Fitting a nanobody to an SRPBCC domain-containing protein

How does a binder grip a site where a small nonpolar patch lies beside an acidic strand and loop? Nonpolar surface gains from being covered, while carboxylates and exposed backbone need partners to replace the water they lose. That is the problem on this SRPBCC domain-containing protein from Alphaproteobacteria. Every structure and outcome here is computed, and none is measured.

The target sequence is MKDIEISRTLGYPREMVWHALTDSGQLAAWLMPNDFRPEVGHRFTFTTKPAPGFDGIVRCEVLELSPPERLVISWRGGGLDTRVSFDLAETDEGTRLTLRHSGFAGLSNVIPRIALGFGWKDLLWKKLPGHLGAAGQSAPVAN

The starting nanobody, numbered sequentially along its chain, is QVQLQESGGGLVQAGGSLRLSCAASGNTSSIKMMGWYRQAPGKEREFVAAINKGGRAFYADSVKGRFTISRDNAKNTVYLQMNSLKPEDTAVYYCASRGYRYWGQGTQVTVSS

This is the structural model for those sequences.
């Protein structure tokens, strides 16, 4: 089964995007309530609404952490036993974020994988940029 | 190769102002977003401000409204105007080119109360 891979350019410094991915309060604002800490081996959860076959809890572990450019977490729940990677590269305009969600297997993963594809696209095109803009990051008053 | 040289640091009273400069030399056509970072003794290096090629500026919350970043593309120089300085702004300030991960050697800013 193919991985989800989504890439986009965000008009913000890589450090701002990195903090939005690695601060528990910021993650809660654009992604889901959580107890994330930026420590390899830290186990944490994301909490969302339950659904048939899913108790609403995504169980995660920080697998890789290379500030400010790479985060890898495990993603277990609802019959999934997968991994998500976030890769950040600087560009002339800001930051290119690439999300990869991999490890989907078997027929039970087909519907969740499709739903996650749409969910991640909504998060990366709408929620995350909205969060970054709402954080009050604007040009200062000119001298 | 890109080389970055900071200047303009020093000792200033709280409430005072300093202007930092970062001159870039070498293969400057490859420079992407430019930034200022700072590191206080015993603390991790933190983001202060950045400016993209188009001149859009970004600031850490702790300095917003007090610091202004600007760039002169003809001189390949980035500036950080620091006003209303506080003792907690005391740090070594580093200029960085994020596209090539080049850093200057740093310039000390000390704000006395």
């Amino acid at each position: 089964m193919k991985d989800i891979e989504i890439s986009r350019t965000l008009g913000y410094p890589r450090e701002m995007v990195w903090h939005a991915l690695t601060d528990s309060g910021q993650l809660a604002a654009w992604l889901m309530p959580n107890d994330f800490r930026p420590e390899v081996g830290h186990r944490f959860t994301f909490t969302t609404k339950p659904a048939p076959g899913f108790d609403g809890i995504v169980r995660c572990e920080v697998l890789e952490l290379s500030p400010p450019e790479r985060l890898v977490i495990s993603w277990r729940g609802g019959g999934l036993d997968t991994r998500v990677s976030f890769d950040l590269a600087e560009t002339d305009e800001g930051t290119r974020l690439t999300l990869r969600h991999s490890g989907f297997a078997g027929l039970s993963n087909v519907i969740p994988r499709i739903a996650l594809g749409f969910g991640w696209k909504d998060l990366l095109w709408k929620k995350l940029p909205g969060h970054l803009g709402a954080a009050g990051q604007s040009a200062p008053v000119a001298n | 190769q890109v080389q970055l040289q900071e200047s303009g640091g020093g000792l200033v009273q709280a409430g005072g102002s300093l202007r930092l400069s970062c001159a870039a030399s070498g293969n400057t056509s490859s420079i992407k977003m430019m930034g200022w970072y700072r590191q206080a003794p015993g603390k991790e290096r933190e983001f202060v401000a950045a400016i993209n090629k188009g001149g859009r500026a970004f600031y850490a919350d702790s300095v917003k409204g007090r610091f202004t970043i600007s760039r002169d593309n003809a001189k390949n120089t980035v500036y950080l105007q620091m006003n209303s300085l506080k003792p907690e702004d005391t740090a070594v300030y580093y200029c960085a080119s994020r596209g090539y991960r080049y850093w200057g050697q740093g310039t000390q800013v000390t704000v006395s109360s």

At the start, the binder's F58 covers the target's G11, Y12, P13 and M16, where a loop meets a helix. The binder's M33, F47 and A50 also surround target P13, and its Y37 and F47 meet target E15. Nearby, binder residues K32, K53, R98 and G99 face the target's acidic stretch, which runs from E90 to G94.

Does F58L strengthen predicted binding? No, it is predicted to get much weaker. The CDR2 phenylalanine lies across the target's G11, Y12, P13 and M16, and with leucine no reliable binding arrangement emerges. Leucine is also nonpolar, so the ring's broad, flat shape probably matters. F58 stays.

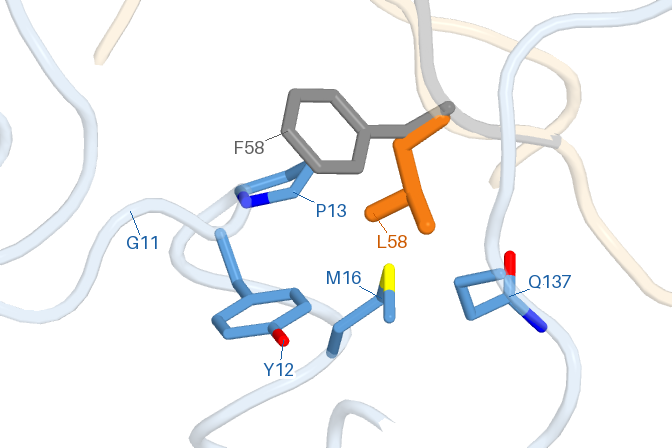
F58L is laid onto the earlier pose near target Y12, P13 and M16, with the old side chain gray, the new one orange and target residues blue. In every panel, a dashed line is a polar contact in that particular model; only those that persist from model to model count as bonds in the text.

With M33F, is the binder expected to hold on any differently? Yes, its predicted hold weakens. The CDR1 methionine rests against target P13, whereas the variant cannot be placed with confidence. A rigid ring may not fit where a flexible chain does, and M33 is kept.

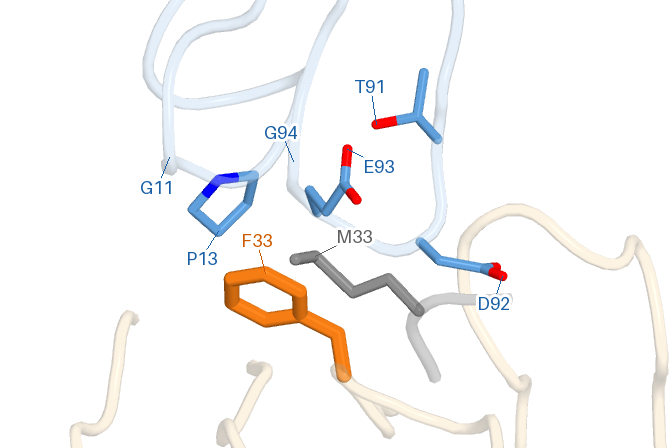
M33F is shown with target P13, T91, D92 and E93.

Would the predictions agree that R56S makes a better binder? No, it comes out about equal. This CDR2 arginine only grazes the target's G11, Y12 and Q137. Serine makes no lasting contact, while binder M33 picks up target Y12. In this design there seems to be little to lose at the position, and R56 remains.

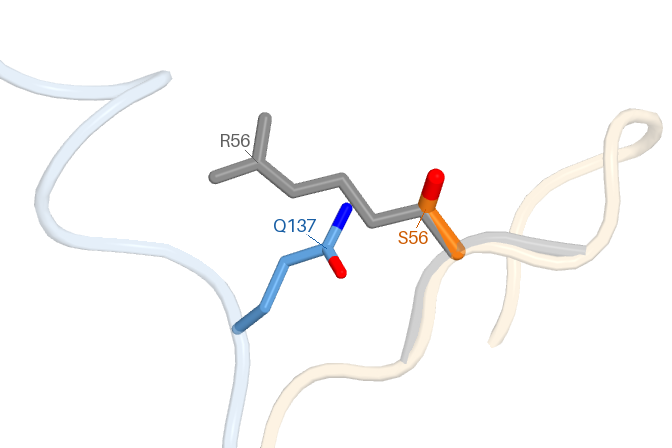
R56S is shown near target Q137, with the old binder laid onto the new pose.

Does R98N undermine what the design already does well? No, it builds on it, improving predicted binding. The CDR3 arginine forms a salt bridge with target E90, while asparagine hydrogen-bonds to the backbone of target T91 and G94. A short amide may suit this loop better than a long, mobile charge. Elsewhere, binder M33 gains contact with target Y12, and binder R56 bonds to the backbone of target G133. This becomes the best design so far.

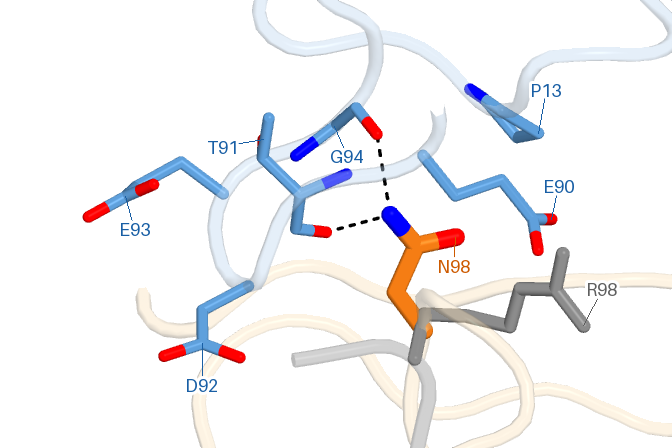
R98N is shown with target E90, T91 and G94, with the old binder laid onto the new pose.

Is K32R worth synthesizing for tighter binding? No, it is predicted to bind worse. The CDR1 lysine lies against target D92 and E93 and forms a salt bridge with the latter. Arginine keeps only D92, and the binder shifts. Binder Y37 gains a hydrogen bond and packing with target E15, apparently too little to compensate. The change is dropped.

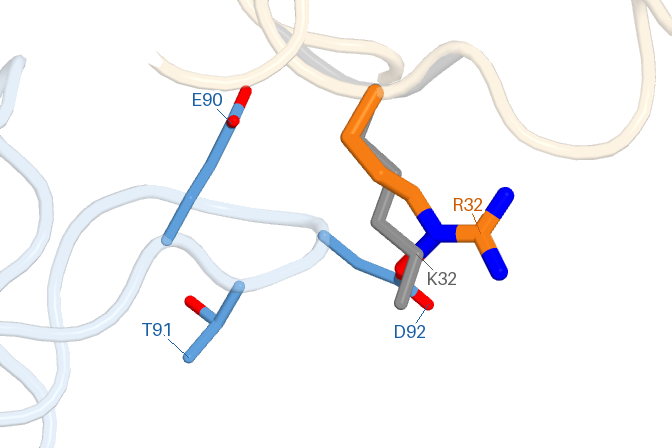
K32R is shown beside target E90, T91 and D92, with the old binder laid onto the new pose.

Does G99P strengthen binding in the model? No, predicted binding falls sharply. The CDR3 glycine only brushes target E90 and T91, yet proline leaves no dependable pose. With so little contact at stake, the likely cause is that proline restricts a backbone shape this design needs. The variant is set aside.

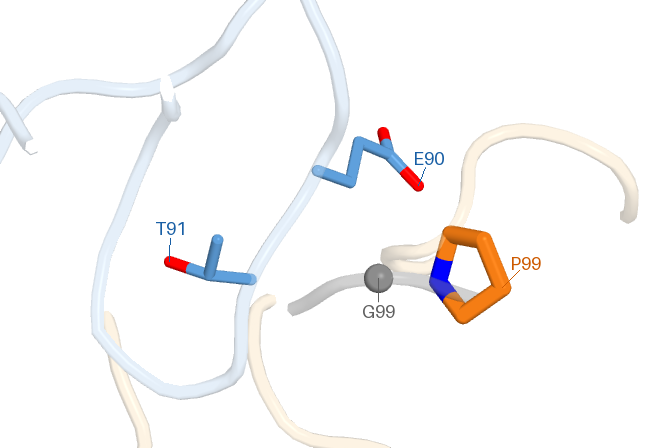
G99P is shown beside target E90 and T91.

If we swap in R56Q/A57T/Y100R, does the grip change? Yes, it is predicted to loosen. In CDR2, R56 now hydrogen-bonds to target Y12 and the G133 backbone, while glutamine merely skims target H131. Threonine loses alanine's faint contact with target G136. In CDR3, R100 replaces tyrosine's packing against target E90 with a salt bridge, and the pose shifts. The lost hydrogen bonds may outweigh that bridge, but the three effects cannot be separated. The variant is not kept.

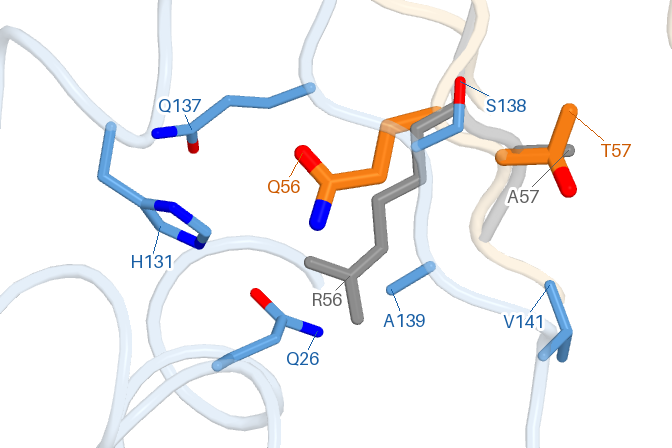
R56Q/A57T is shown near target H131, Q137 and S138, with the old binder laid onto the new pose.

Is it fair to call R101H an improvement on the best design so far? No, computed binding is worse. The CDR3 arginine forms a salt bridge with target D92. Histidine, shorter and mostly uncharged, finds no steady partner, and the binder shifts. Reach and positive charge probably both help here, and R101 stays.

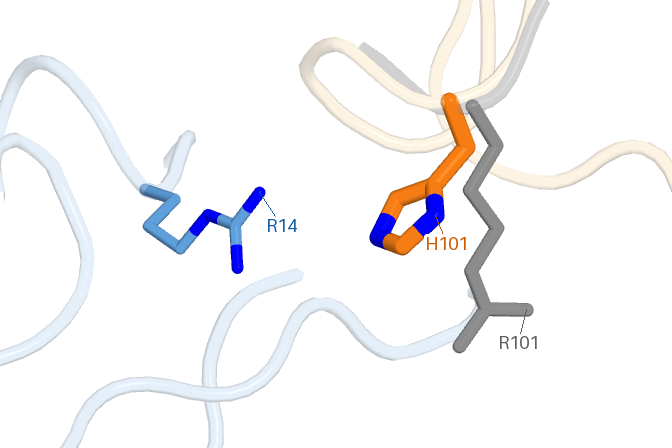
R101H is shown near target R14, with the old binder laid onto the new pose.

Does M33H undermine the interface? Yes, predicted binding declines. The binder's methionine nestles against target Y12 and P13 while its backbone hydrogen-bonds to that of target D92. Histidine instead meets target M16, in a different pose. As with phenylalanine, a ring seems a poor substitute for a pliable chain, so M33 remains.

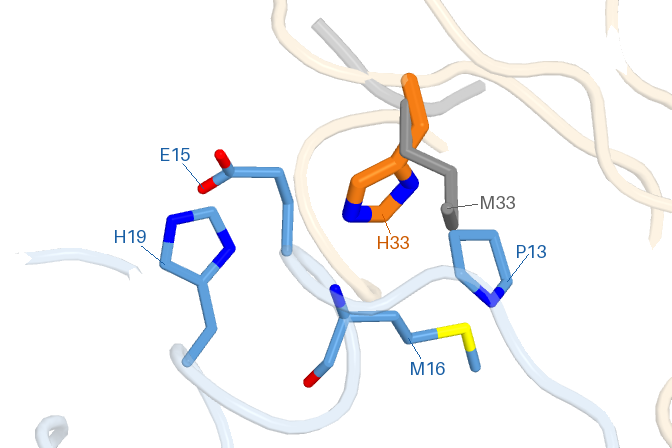
M33H is shown with target P13, E15 and M16, with the old binder laid onto the new pose.

Would F58V be worth making for a tighter grip? No, it is expected to bind far worse. The binder's phenylalanine spans target Y12, P13 and M16, and valine yields no trustworthy pose. Its short, branched side chain probably cannot cover the patch. F58 is retained.

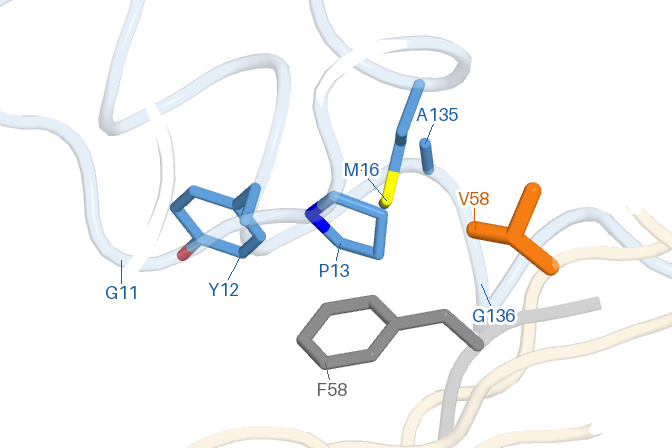
F58V is shown with target Y12, P13 and M16.

Does F58T strengthen binding instead? No, predicted binding is much weaker, and the change is discarded. The ring's contacts with target Y12, P13 and M16 again give way to an uncertain placement. Threonine is about as small as valine and brings a hydroxyl that is likely costly to bury.

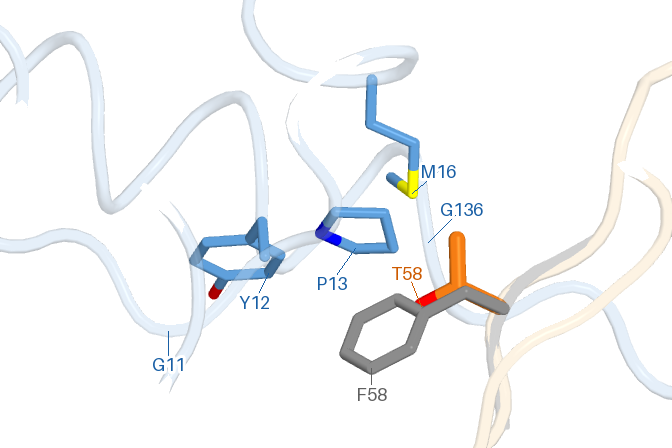
F58T is laid onto the earlier pose beside target Y12, P13 and M16.

Does the binder hold on differently with R56K/F58H/G99I? Yes, its predicted hold is far poorer. The changes replace the arginine that bonds to target Y12 and G133, the ring over target P13 and the flexible glycine near target E90. No convincing pose results. The other F58 variants make histidine a suspect, though nothing isolates it, and none of the three is kept.

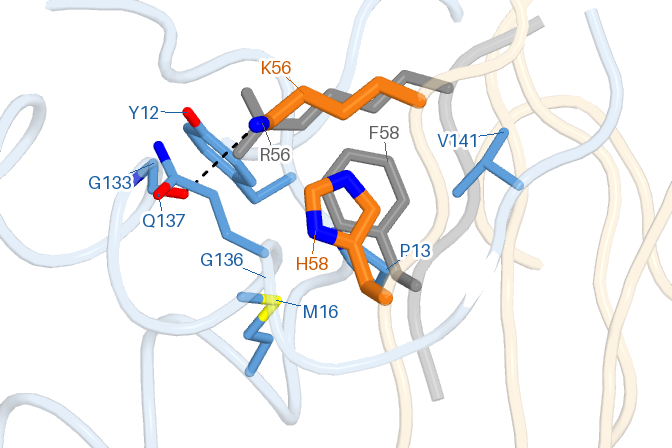
R56K/F58H is shown with target Y12, P13, M16 and G133.

Could one claim that R56A binds better than the best design so far? No, it is predicted to bind far worse. Alanine cannot supply arginine's hydrogen bonds to target Y12 and the G133 backbone, and the binder has no reliable placement. Serine was tolerated here before those bonds formed, which suggests that R56 became important once R98N was in place. R56 stays.

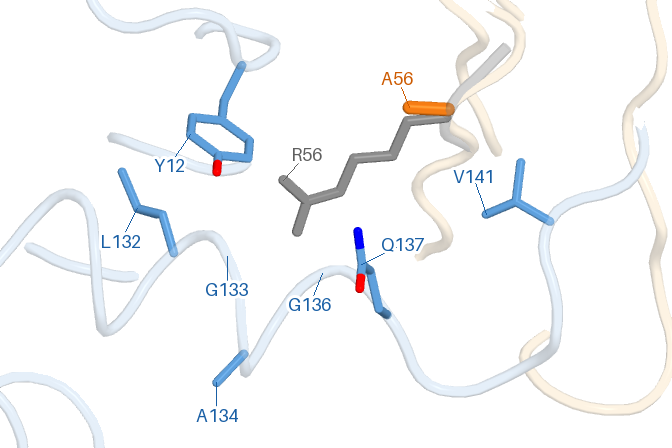
R56A is shown with target Y12, G133 and G136.

Does F58Y undermine what the ring already does? Yes, and severely, according to the prediction. Tyrosine adds only a hydroxyl to the ring covering target Y12, P13 and M16, yet the complex can no longer be modelled confidently. The hydroxyl may lack room or a partner, so being aromatic seems insufficient. Phenylalanine is kept.

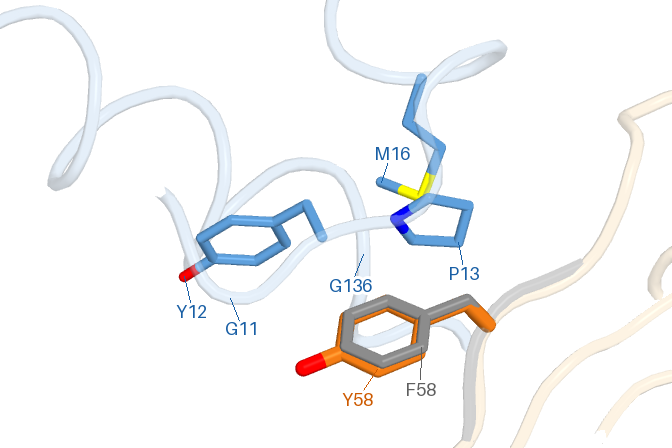
F58Y is laid onto the earlier pose near target Y12, P13 and M16.

Is K32R/K53S/Y100R worth synthesizing for tighter binding? Yes, it likely is, since predicted binding improves. In CDR2, K53 has no steady partner at this stage, whereas serine hydrogen-bonds to target E93 through both side chain and backbone. Binder R32 keeps lysine's packing against target D92 and E93 but loses the salt bridge. Binder R100 lies against target E90, as tyrosine did, and adds a salt bridge, though it nears the like charge of target R14. Binder M33 trades target Y12 for packing and a backbone hydrogen bond with E93.

Both arginine changes appeared in poorer variants, which makes K53S a tempting explanation, but it is never tested alone. All three carry forward in the best design so far.

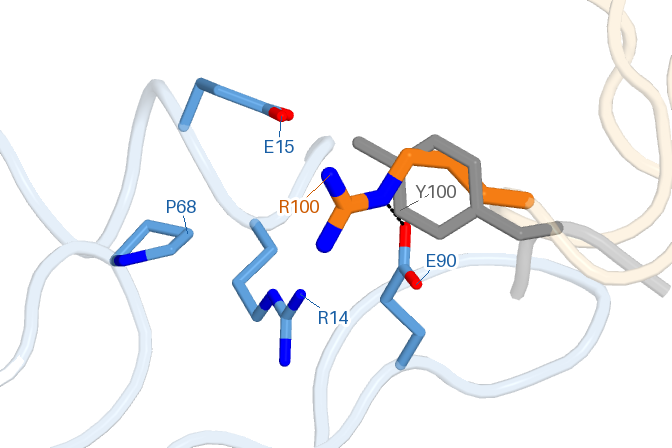
Y100R is shown with target R14, E15 and E90.

Does G99P strengthen binding in this new setting? Yes, predicted binding gets stronger, and the change is kept. Glycine makes only glancing contact with target E90, T91 and D92, while proline settles against D92. As the pose shifts, binder R101 gains a salt bridge with target E90, and binder Y37 meets target E15. Binder R100 loses both its packing on target E90 and its closeness to target R14, and binder M33 loses its backbone bond to target E93. The same change was very harmful earlier, so the intervening changes may have produced a loop shape that proline can support.

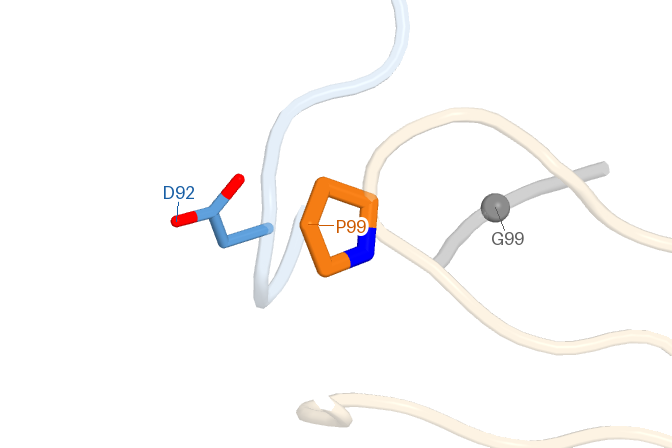
G99P is shown beside target D92, with the old binder laid onto the new pose.

Which design comes out best overall? The one carrying K32R/K53S/R98N/G99P/Y100R, which is predicted to bind far better than the start and has a confidently modelled interface.

Its sequence is QVQLQESGGGLVQAGGSLRLSCAASGNTSSIRMMGWYRQAPGKEREFVAAINSGGRAFYADSVKGRFTISRDNAKNTVYLQMNSLKPEDTAVYYCASNPRRYWGQGTQVTVSS

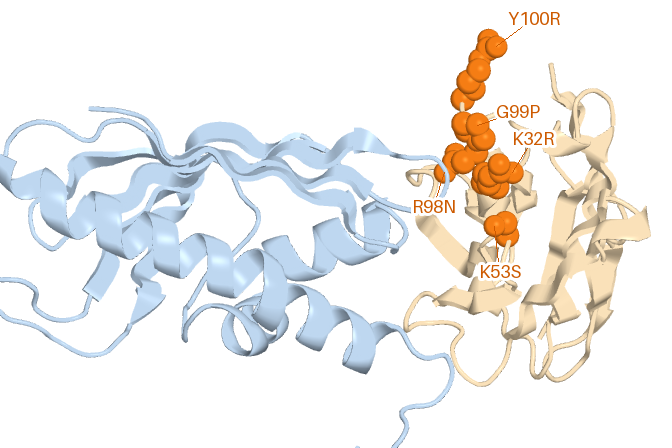
The whole final complex is shown with the target pale blue, the binder pale orange and the side chains that differ from the start as orange spheres.

What, then, does this target want from a binder? Around target P13, the predictions favor closely fitted nonpolar side chains: phenylalanine at binder position 58 and flexible methionine at 33, supported by framework F47, with Y37 against target E15. They also favor arginine at binder position 56, reaching target Y12.

Along the acidic stretch, they favor short polar groups alongside well-placed positive charge. That means asparagine at binder position 98 and arginine at 101, with serine at 53 and arginines at 32 and 100 supported only as a set. Proline at 99 helps with that set present and hurts without it. The predictions argue against smaller or more polar replacements for binder F58, even tyrosine, against rings at 33, and against shortening R56 or R101 once they have partners on the target.